# Side-chain variants of a minibinder against a Planctomycetia protein

## The starting design

The starting design was a 69-residue minibinder, an N-terminal loop followed by three helices, modelled against a Halobacterial output domain-containing protein from Planctomycetia. All structures, and all gains, losses and ties in binding, were computed rather than measured.

Target sequence: MTEPYDTPDQDAAPEILEAHWELEQVFQLFDDLSQGANVQHVQVRTASGGRAQDQSVTLLEAKELLKNGDARAIQIRYTFEAQDWCDTLMVKSDEVHIIRTRV

Starting binder sequence: HFYSLENLSEIYAALNISKKAMKELIKLSKKLIKVGDKAFDEGSDELFLKAEKLVKKIRKILEEEAKKQ

The predicted pose of the binder on its target:
């Protein structure tokens, strides 16, 4: 007897989103998440590097660090429309590289 | 602006992706999540670069599958 043809692998299509944005577009994302998402965890790596510890912060604190040029990378974990997401923001000299994954 | 990111999964839906390629994409996606978390735990530039390389590999697989259409 052959096994059923459907497997869980076909239902688990990867969901990955990507953007290369200027800071103003990233600030709008922060506003959208603040209004529409249940933000669960925000972590920032500062421009001075990871000395002794991660920085777990609020969404607003991460936005302010980004505005001030103090954030090197930001990770945002949140629930939006009943899906769990993780946004990884990597700050470059003239843009921000964003990778969003469904977790 | 939340919806303005390019959704690589919509590219998947538009293609007849082989089972072999889909399995590799799922594997790479899971590795990307782990590398991203570790990059934050360690503060490692190498791991942030690895995350960027993983996304490039995912795009390359999608491009190769698109050529088969």
């Amino acid at each position: 007897m052959t096994e059923p043809y459907d497997t869980p692998d076909q239902d688990a299509a990867p969901e990955i989103l990507e953007a290369h944005w200027e800071l103003e577009q990233v600030f709008q994302l922060f506003d959208d998440l603040s209004q529409g998402a249940n933000v669960q965890h925000v972590q920032v790596r500062t421009a001075s590097g990871g000395r002794a510890q991660d920085q777990s912060v609020t969404l607003l604190e991460a936005k302010e660090l980004l505005k001030n040029g103090d954030a090197r990378a930001i990770q945002i974990r949140y629930t939006f429309e009943a899906q769990d997401w993780c946004d990884t923001l990597m700050v470059k000299s003239d843009e921000v590289h964003i990778i969003r994954t469904r977790v | 602006h939340f919806y303005s990111l390019e959704n690589l999964s919509e590219i998947y839906a538009a293609l007849n992706i082989s089972k072999k390629a889909m399995k590799e994409l799922i594997k790479l996606s899971k590795k990307l999540i782990k590398v991203g978390d570790k990059a934050f735990d360690e503060g490692s530039d190498e791991l942030f670069l690895k995350a960027e390389k993983l996304v490039k590999k995912i795009r390359k697989i999608l491009e190769e599958e698109a050529k088969k259409q």

In the binder's loop, Phe2 sat among target Leu29, Leu33, Tyr78, Phe80 and Arg100, while Leu5 lay against a patch including target Leu17, Trp21 and Ile98. Binder Glu6 and Leu8 paired backbone to backbone with target strand residues Glu18 and Ile16. The binder's second and third helices covered the target's strands around Gln75, Met90 and Ile99.

Each variant was made from, and compared with, the best design so far, termed the incumbent. All swaps were in the binder.

## The loop pocket and the second helix

F2Y on the binder sent predicted binding down relative to the starting design. Phe2 had filled a largely hydrophobic pocket, its backbone hydrogen-bonded to target Asp32 and Arg100. Tyr2 kept no stable contact, and binder Tyr3 lost target Phe80 and Glu81. The pocket probably accommodated the added hydroxyl poorly.

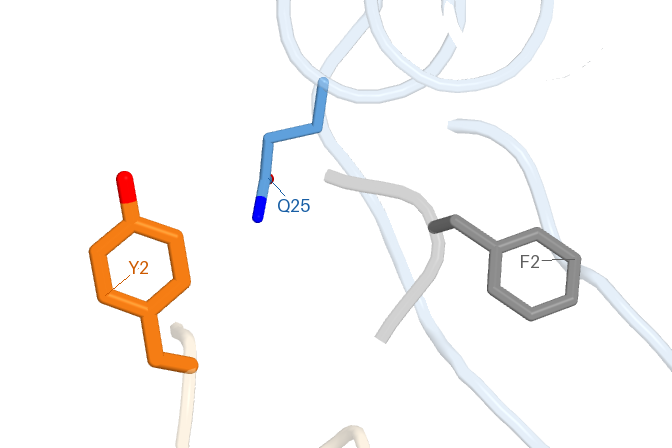
F2Y near target Gln25, with the old binder overlaid on the new pose; close-ups show the old side chain in gray, the new in orange and target residues in blue. These views use one predicted model apiece and draw its polar contacts as dashes; some don't hold up in repeat predictions, and the text doesn't count them.

Judged against the incumbent, the S29A variant's predicted hold on the target was neither firmer nor looser. Serine and alanine at this second-helix position both touched target Pro14 and Ile16, suggesting that the hydroxyl contributed little. Serine was retained.

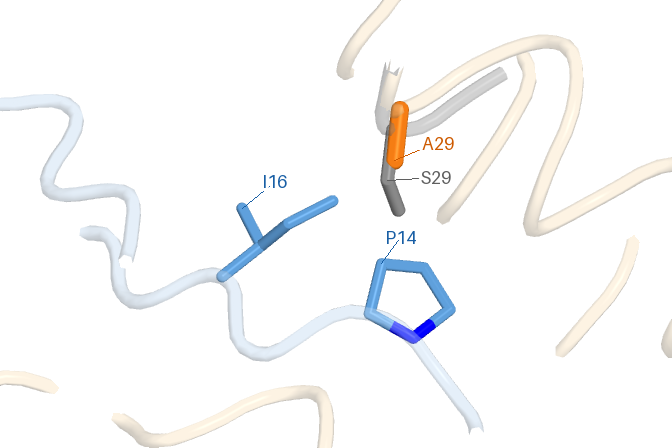
S29A beside target Pro14 and Ile16.

G36V was flagged by the prediction as probably tighter than the incumbent. Binder Gly36, in the second helix, had only grazed target Gln75. Val36 made a backbone hydrogen bond to that residue and rested against target Thr88, although binder Asp37 lost its own bond to Gln75. A side chain here plausibly filled empty space or steadied the helix relative to flexible glycine. G36V was carried forward.

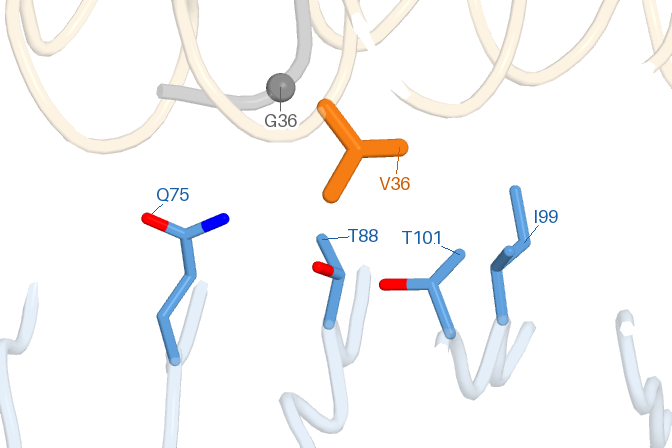
G36V among target Gln75, Thr88, Ile99 and Thr101.

Against this new incumbent, a second F2Y variant lost on predicted affinity. The pose shifted, and Tyr2 lay against target Asp32, Gln35, Gly36 and Phe80, having left Leu29, Leu33, Tyr78 and Arg100. Binder His1 also lost its packing against target Trp21, Gln25 and Gln28. Tyrosine thus failed to reproduce phenylalanine's seating in either background.

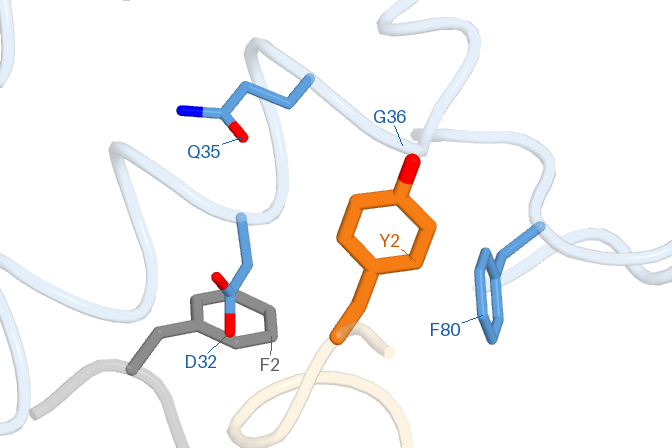
F2Y with target Asp32, Gln35, Gly36 and Phe80, the old binder overlaid on the new pose.

Y12M with D37N gave what was predicted to be a far better binder than the incumbent. In the first helix, binder Tyr12 had leaned on target Ala13, which Met12 scarcely reached. In the second, binder Asp37 had only brushed target Arg77, whereas Asn37 hydrogen-bonded to target Gln75. An amide can both donate and accept hydrogen bonds, which may suit a glutamine partner, but neither swap was tested alone. Both were carried forward.

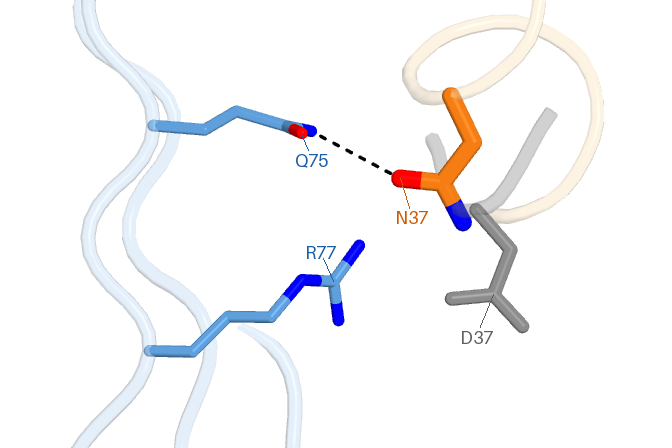
D37N beside target Gln75 and Arg77.

With F2N and M22F in place, the binder was predicted to underperform the incumbent by a wide margin. Binder Asn2 held none of the pocket contacts, and its neighbors His1 and Tyr3 lost packing too. In the second helix, Phe22 just reached target Asp11, where Met22 had lacked a stable partner. Placing a small polar residue at the hydrophobic pocket was the likelier cause, though the effects were not separated.

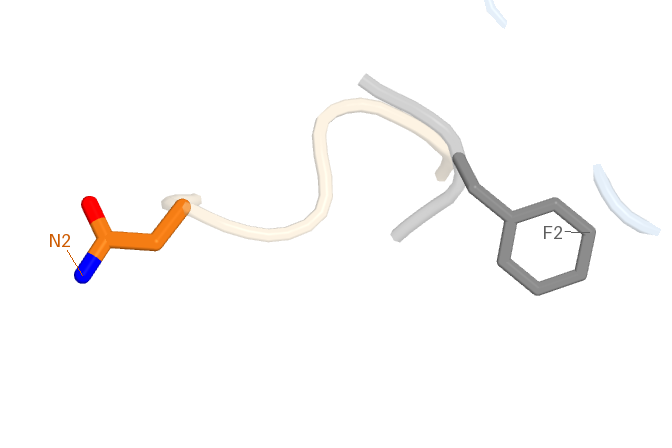
F2N, with the old binder overlaid on the new pose and no target residue near enough to draw.

## The third helix and the loop's flanks

F48R on the binder sent predicted binding up relative to the incumbent. In the third helix, Phe48 had contacted target Met90; Arg48 kept that contact and also lay along target Lys92. Binder Glu52 gained a hydrogen bond to target His20, while nearing the like-charged target Glu95. Arginine's long stem may provide packing while its tip stays solvated, but that tip's charge was close to the positive Lys92, so the contacts explained the gain only partly. F48R was carried forward.

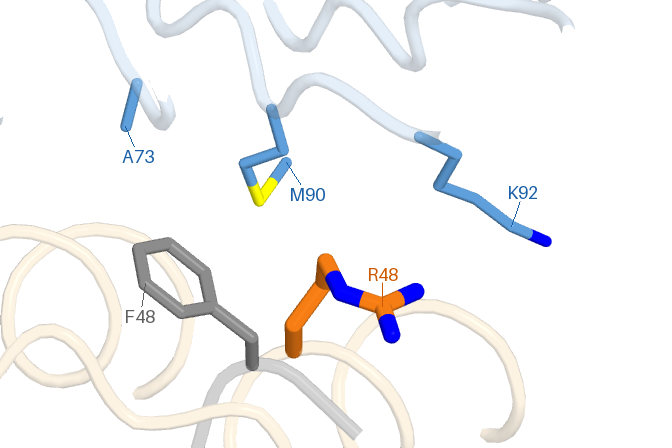
F48R with target Ala73, Met90 and Lys92.

Judged against the incumbent, the H1Q variant's modelled hold was essentially unchanged. At the binder's N terminus, His1 had touched target Gln28. Gln1 added target Trp21, Gln25 and Leu29 and a backbone hydrogen bond to Asp32, while binder Ser4 lost Trp21. The broader contact brought no net benefit, and histidine stayed.

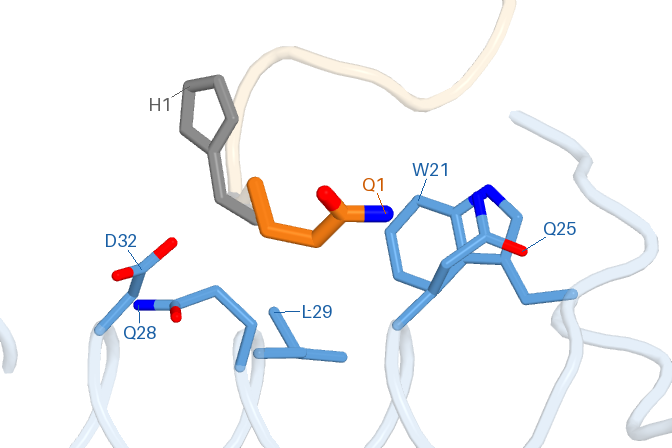
H1Q with target Trp21, Gln25, Gln28, Leu29 and Asp32.

N7Q was flagged by the prediction as probably far looser than the incumbent. Binder Asn7, between the backbone-paired residues, had hydrogen-bonded to target Glu15 and rested on Leu17. Gln7 merely skimmed target Leu17 and Arg100, the pose shifted, and binder Phe2 slid from target Leu29 and Leu33 toward Gln35 and Gly36. One extra methylene apparently misplaced an amide that helped position the whole loop.

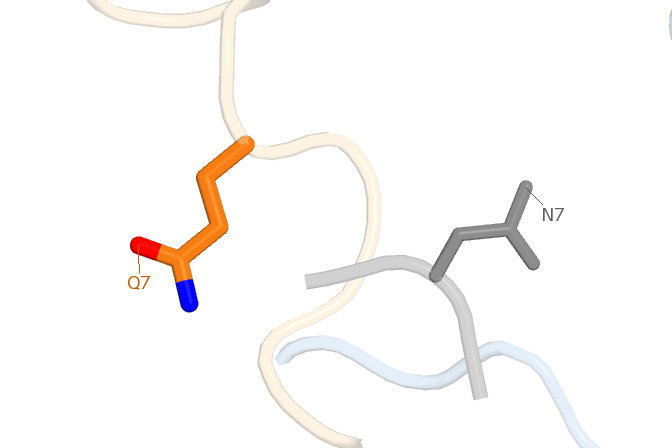
N7Q, with the old binder overlaid on the new pose and no target residue near enough to draw.

Against the incumbent, the E52Y variant tied on predicted affinity. In the third helix, Glu52 had hydrogen-bonded to target His20 and His97, close to the negative Glu95. Tyr52 kept only the packing against His97, and binder Asp45 gained a salt bridge to target Lys92. Lost hydrogen bonds may have been offset by more favorable charge interactions. The swap was not kept.

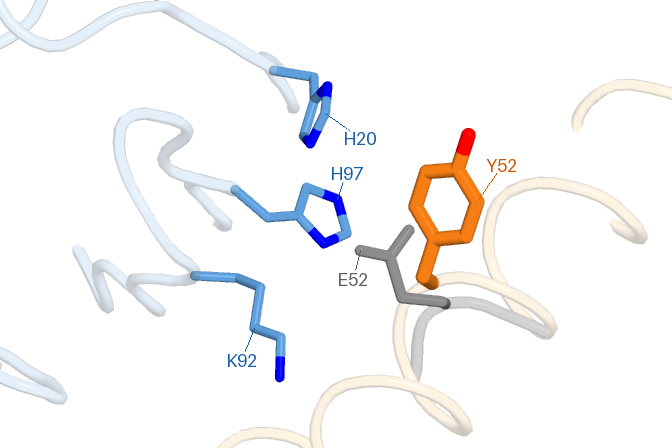
E52Y with target His20, Lys92 and His97.

M12E with R48N gave a binder expected to be poorer than the incumbent. Binder position 12 remained in marginal contact with target Ala13. The shorter Asn48 kept target Met90 but no longer reached Lys92, and binder Phe40 lost its packing against target Arg45. Either the reduced reach at position 48 or the new negative charge near the target's acidic N-terminal stretch could have been responsible.

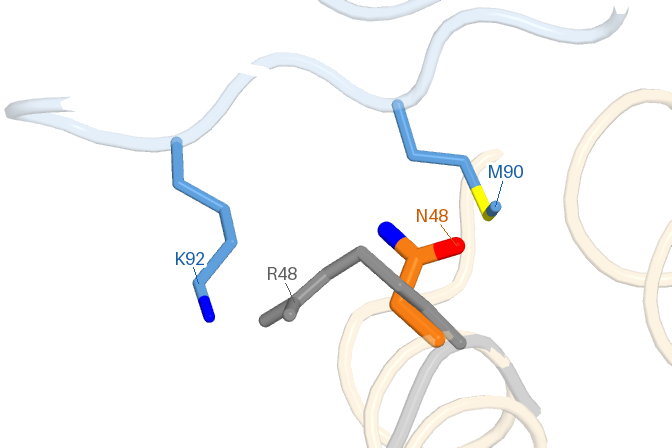
R48N beside target Met90 and Lys92.

With N7Q and R48Y in place, the binder was predicted to fall far short of the incumbent. Binder Gln7 touched target Leu17 but lacked the bond to Glu15, and Tyr48 retained target Met90 without Lys92. Binder Phe2 lost target Leu29 and its backbone bonds to Asp32 and Arg100. Because N7Q alone had caused a large drop, this variant said little about tyrosine at position 48.

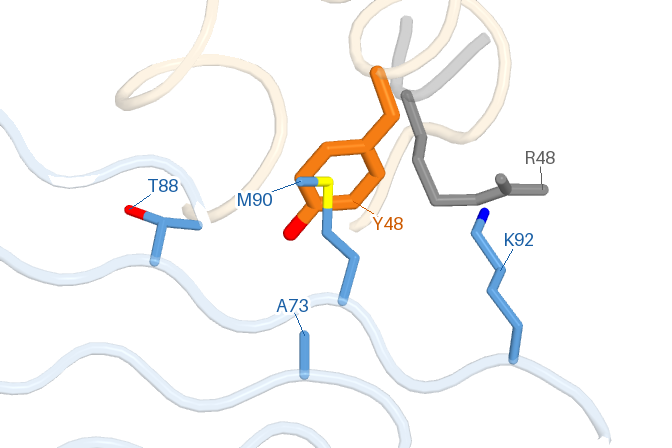
R48Y with target Ala73, Thr88, Met90 and Lys92.

## Nonpolar contacts of the helices and loop

V55I on the binder left predicted binding flat. In the third helix, Ile55 kept valine's contact with target Glu18 and added Ile99. Meanwhile binder Arg48 lost its packing against target Lys92, and binder Glu52 its bond to target His20, possibly cancelling any benefit of the extra carbon. Valine stayed.

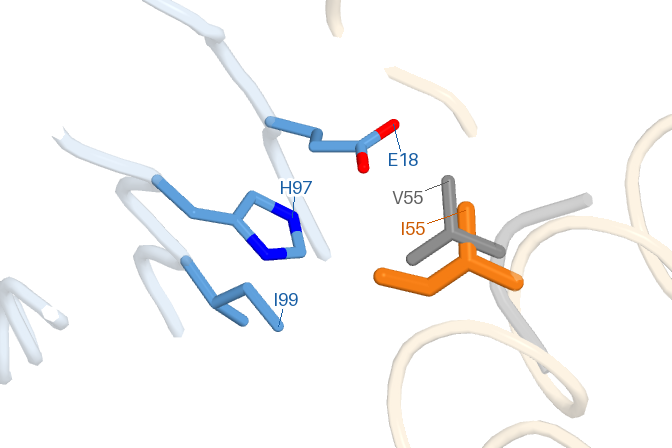
V55I with target Glu18, His97 and Ile99.

Judged against the incumbent, the V36S variant's computed hold was neither firmer nor looser. Binder Val36 had by then contacted target Thr88, Met90 and Ile99, of which Ser36 kept only Ile99. However, binder Leu32 and Ala51 picked up target Ile99 and Met90, respectively. The earlier gain over glycine therefore may have reflected having a small side chain at all, more than valine's hydrophobicity. Valine was retained.

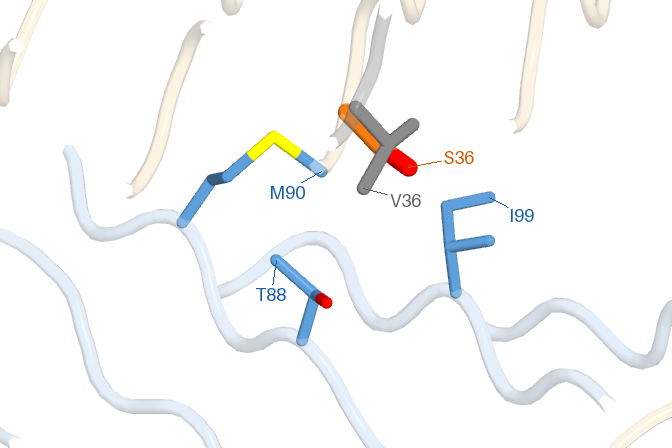
V36S with target Thr88, Met90 and Ile99.

F2W was flagged by the prediction as probably indistinguishable from the incumbent. Binder Trp2 stayed in the pocket with the backbone bonds intact, exchanged target Leu33 for Trp85, and hydrogen-bonded to target Tyr78. Since a larger ring fitted, tyrosine's difficulty more likely lay in the placement of its hydroxyl than in bulk. Phenylalanine stayed.

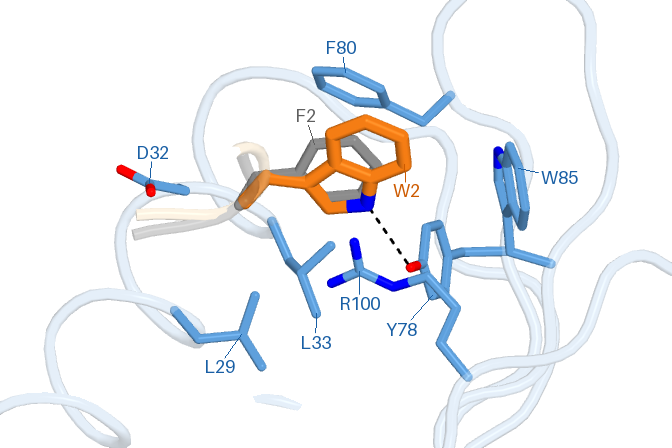
F2W among target Leu29, Asp32, Leu33, Tyr78, Phe80, Trp85 and Arg100.

L5K with I26M gave what was predicted to be a far poorer binder than the incumbent. In the loop, Leu5 had nestled among target Leu17, Glu18, Trp21, Ile98 and Arg100; Lys5 found no lasting partner. The pose shifted, and binder Phe2 lost part of its pocket. In the second helix, Met26 touched target Ala13 and Pro14 instead of Ala12 and Ala13. A positive charge on a largely nonpolar patch beside an arginine was the more plausible cause, although it was not isolated.

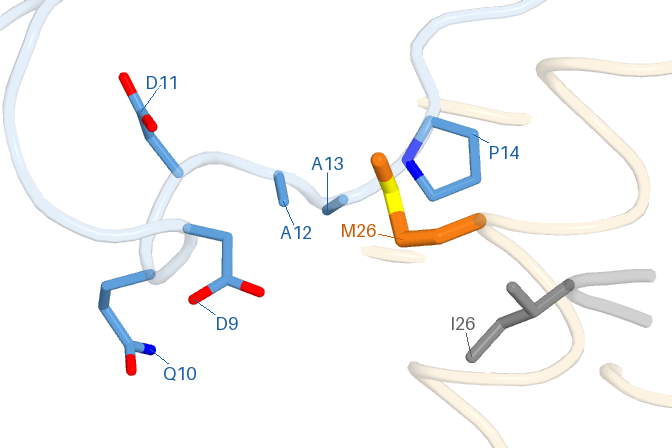
I26M beside target residues Asp9 through Pro14.

Against the incumbent, the I26V variant tied on predicted affinity. Binder Val26 met target Ala12 and Ala13 just as isoleucine had, suggesting that the extra carbon was dispensable. The incumbent was unchanged.

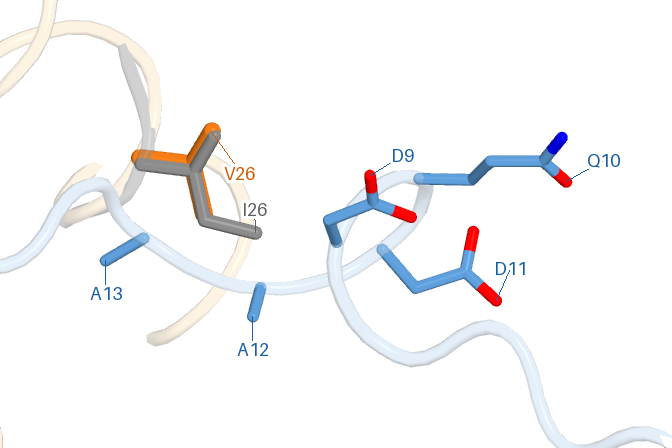
I26V beside target residues Asp9 through Ala13.

## The polar edges of the helical face

With D41E and D45E in place, the binder was predicted to match the incumbent. At the end of the second helix, Glu41 preserved the hydrogen bond to target Arg45, as might be expected for a backbone interaction. In the third, Glu45 lost aspartate's salt bridge to target Arg72, which therefore seemed nonessential. Neither swap was kept.

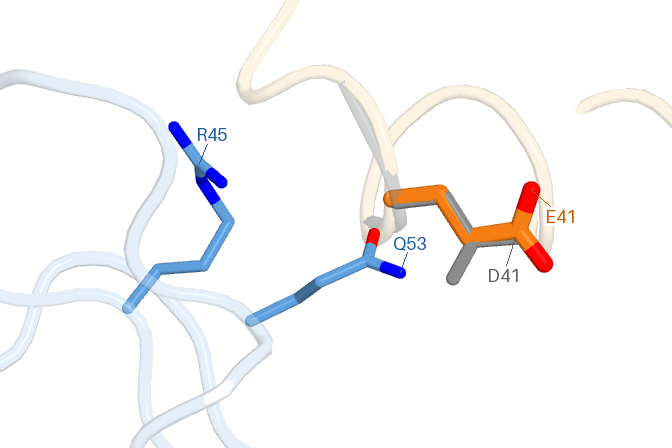
D41E with target Arg45 and Gln53.

D41Q and V55H on the binder sent predicted binding sharply down relative to the incumbent. Gln41 kept the backbone bond to target Arg45, and His55 still touched target Glu18. Elsewhere, binder Leu32 lost target Ile16, and binder Glu52 lost its bond to target His20, though that bond had also vanished in neutral variants. A bulky polar ring at position 55 or the lost charge at 41 may have mattered; the contacts did not explain so large a drop.

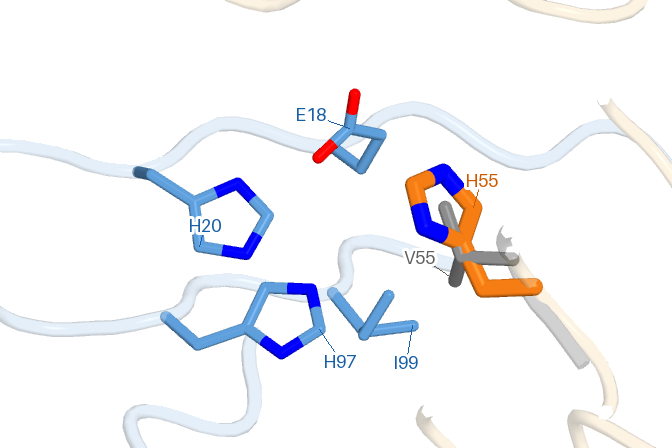
V55H with target Glu18, His20, His97 and Ile99.

## The interface as a whole

The best design carried Y12M, G36V, D37N and F48R. It was predicted to bind far better than the start, and its interface was modelled with confidence.

Final binder sequence: HFYSLENLSEIMAALNISKKAMKELIKLSKKLIKVVNKAFDEGSDELRLKAEKLVKKIRKILEEEAKKQ

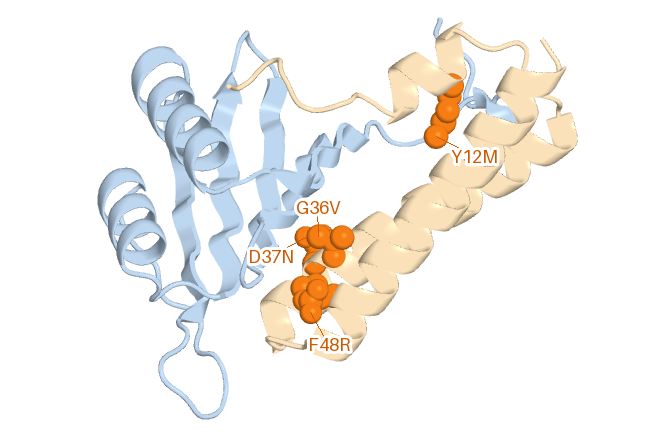
The final complex, with the target in pale blue, the binder in pale orange and side chains that differ from the start as orange spheres.

The predictions favored a precisely seated binder loop. This meant phenylalanine or tryptophan at position 2, in the pocket around target Leu29, Tyr78 and Phe80, and asparagine at 7 to bond with target Glu15 beside the paired backbones. Position 5 probably needed a nonpolar residue such as leucine against target Trp21 and Ile98.

On the binder's helices, they favored a small side chain, valine or serine, at 36 and arginine over phenylalanine at 48, against target Met90. Asparagine at 37, facing target Gln75, was favored jointly with methionine at 12. Binder Phe40 made broad contact but was never varied, while positions 1, 26, 29 and 52 tolerated the single swaps tried, as did 55 with isoleucine.

The predictions argued against tyrosine at binder position 2, glutamine at 7 and glycine at 36. On the weaker evidence of paired swaps, they also discouraged asparagine at 2, lysine at 5, Glu12 with Asn48, and Gln41 with His55.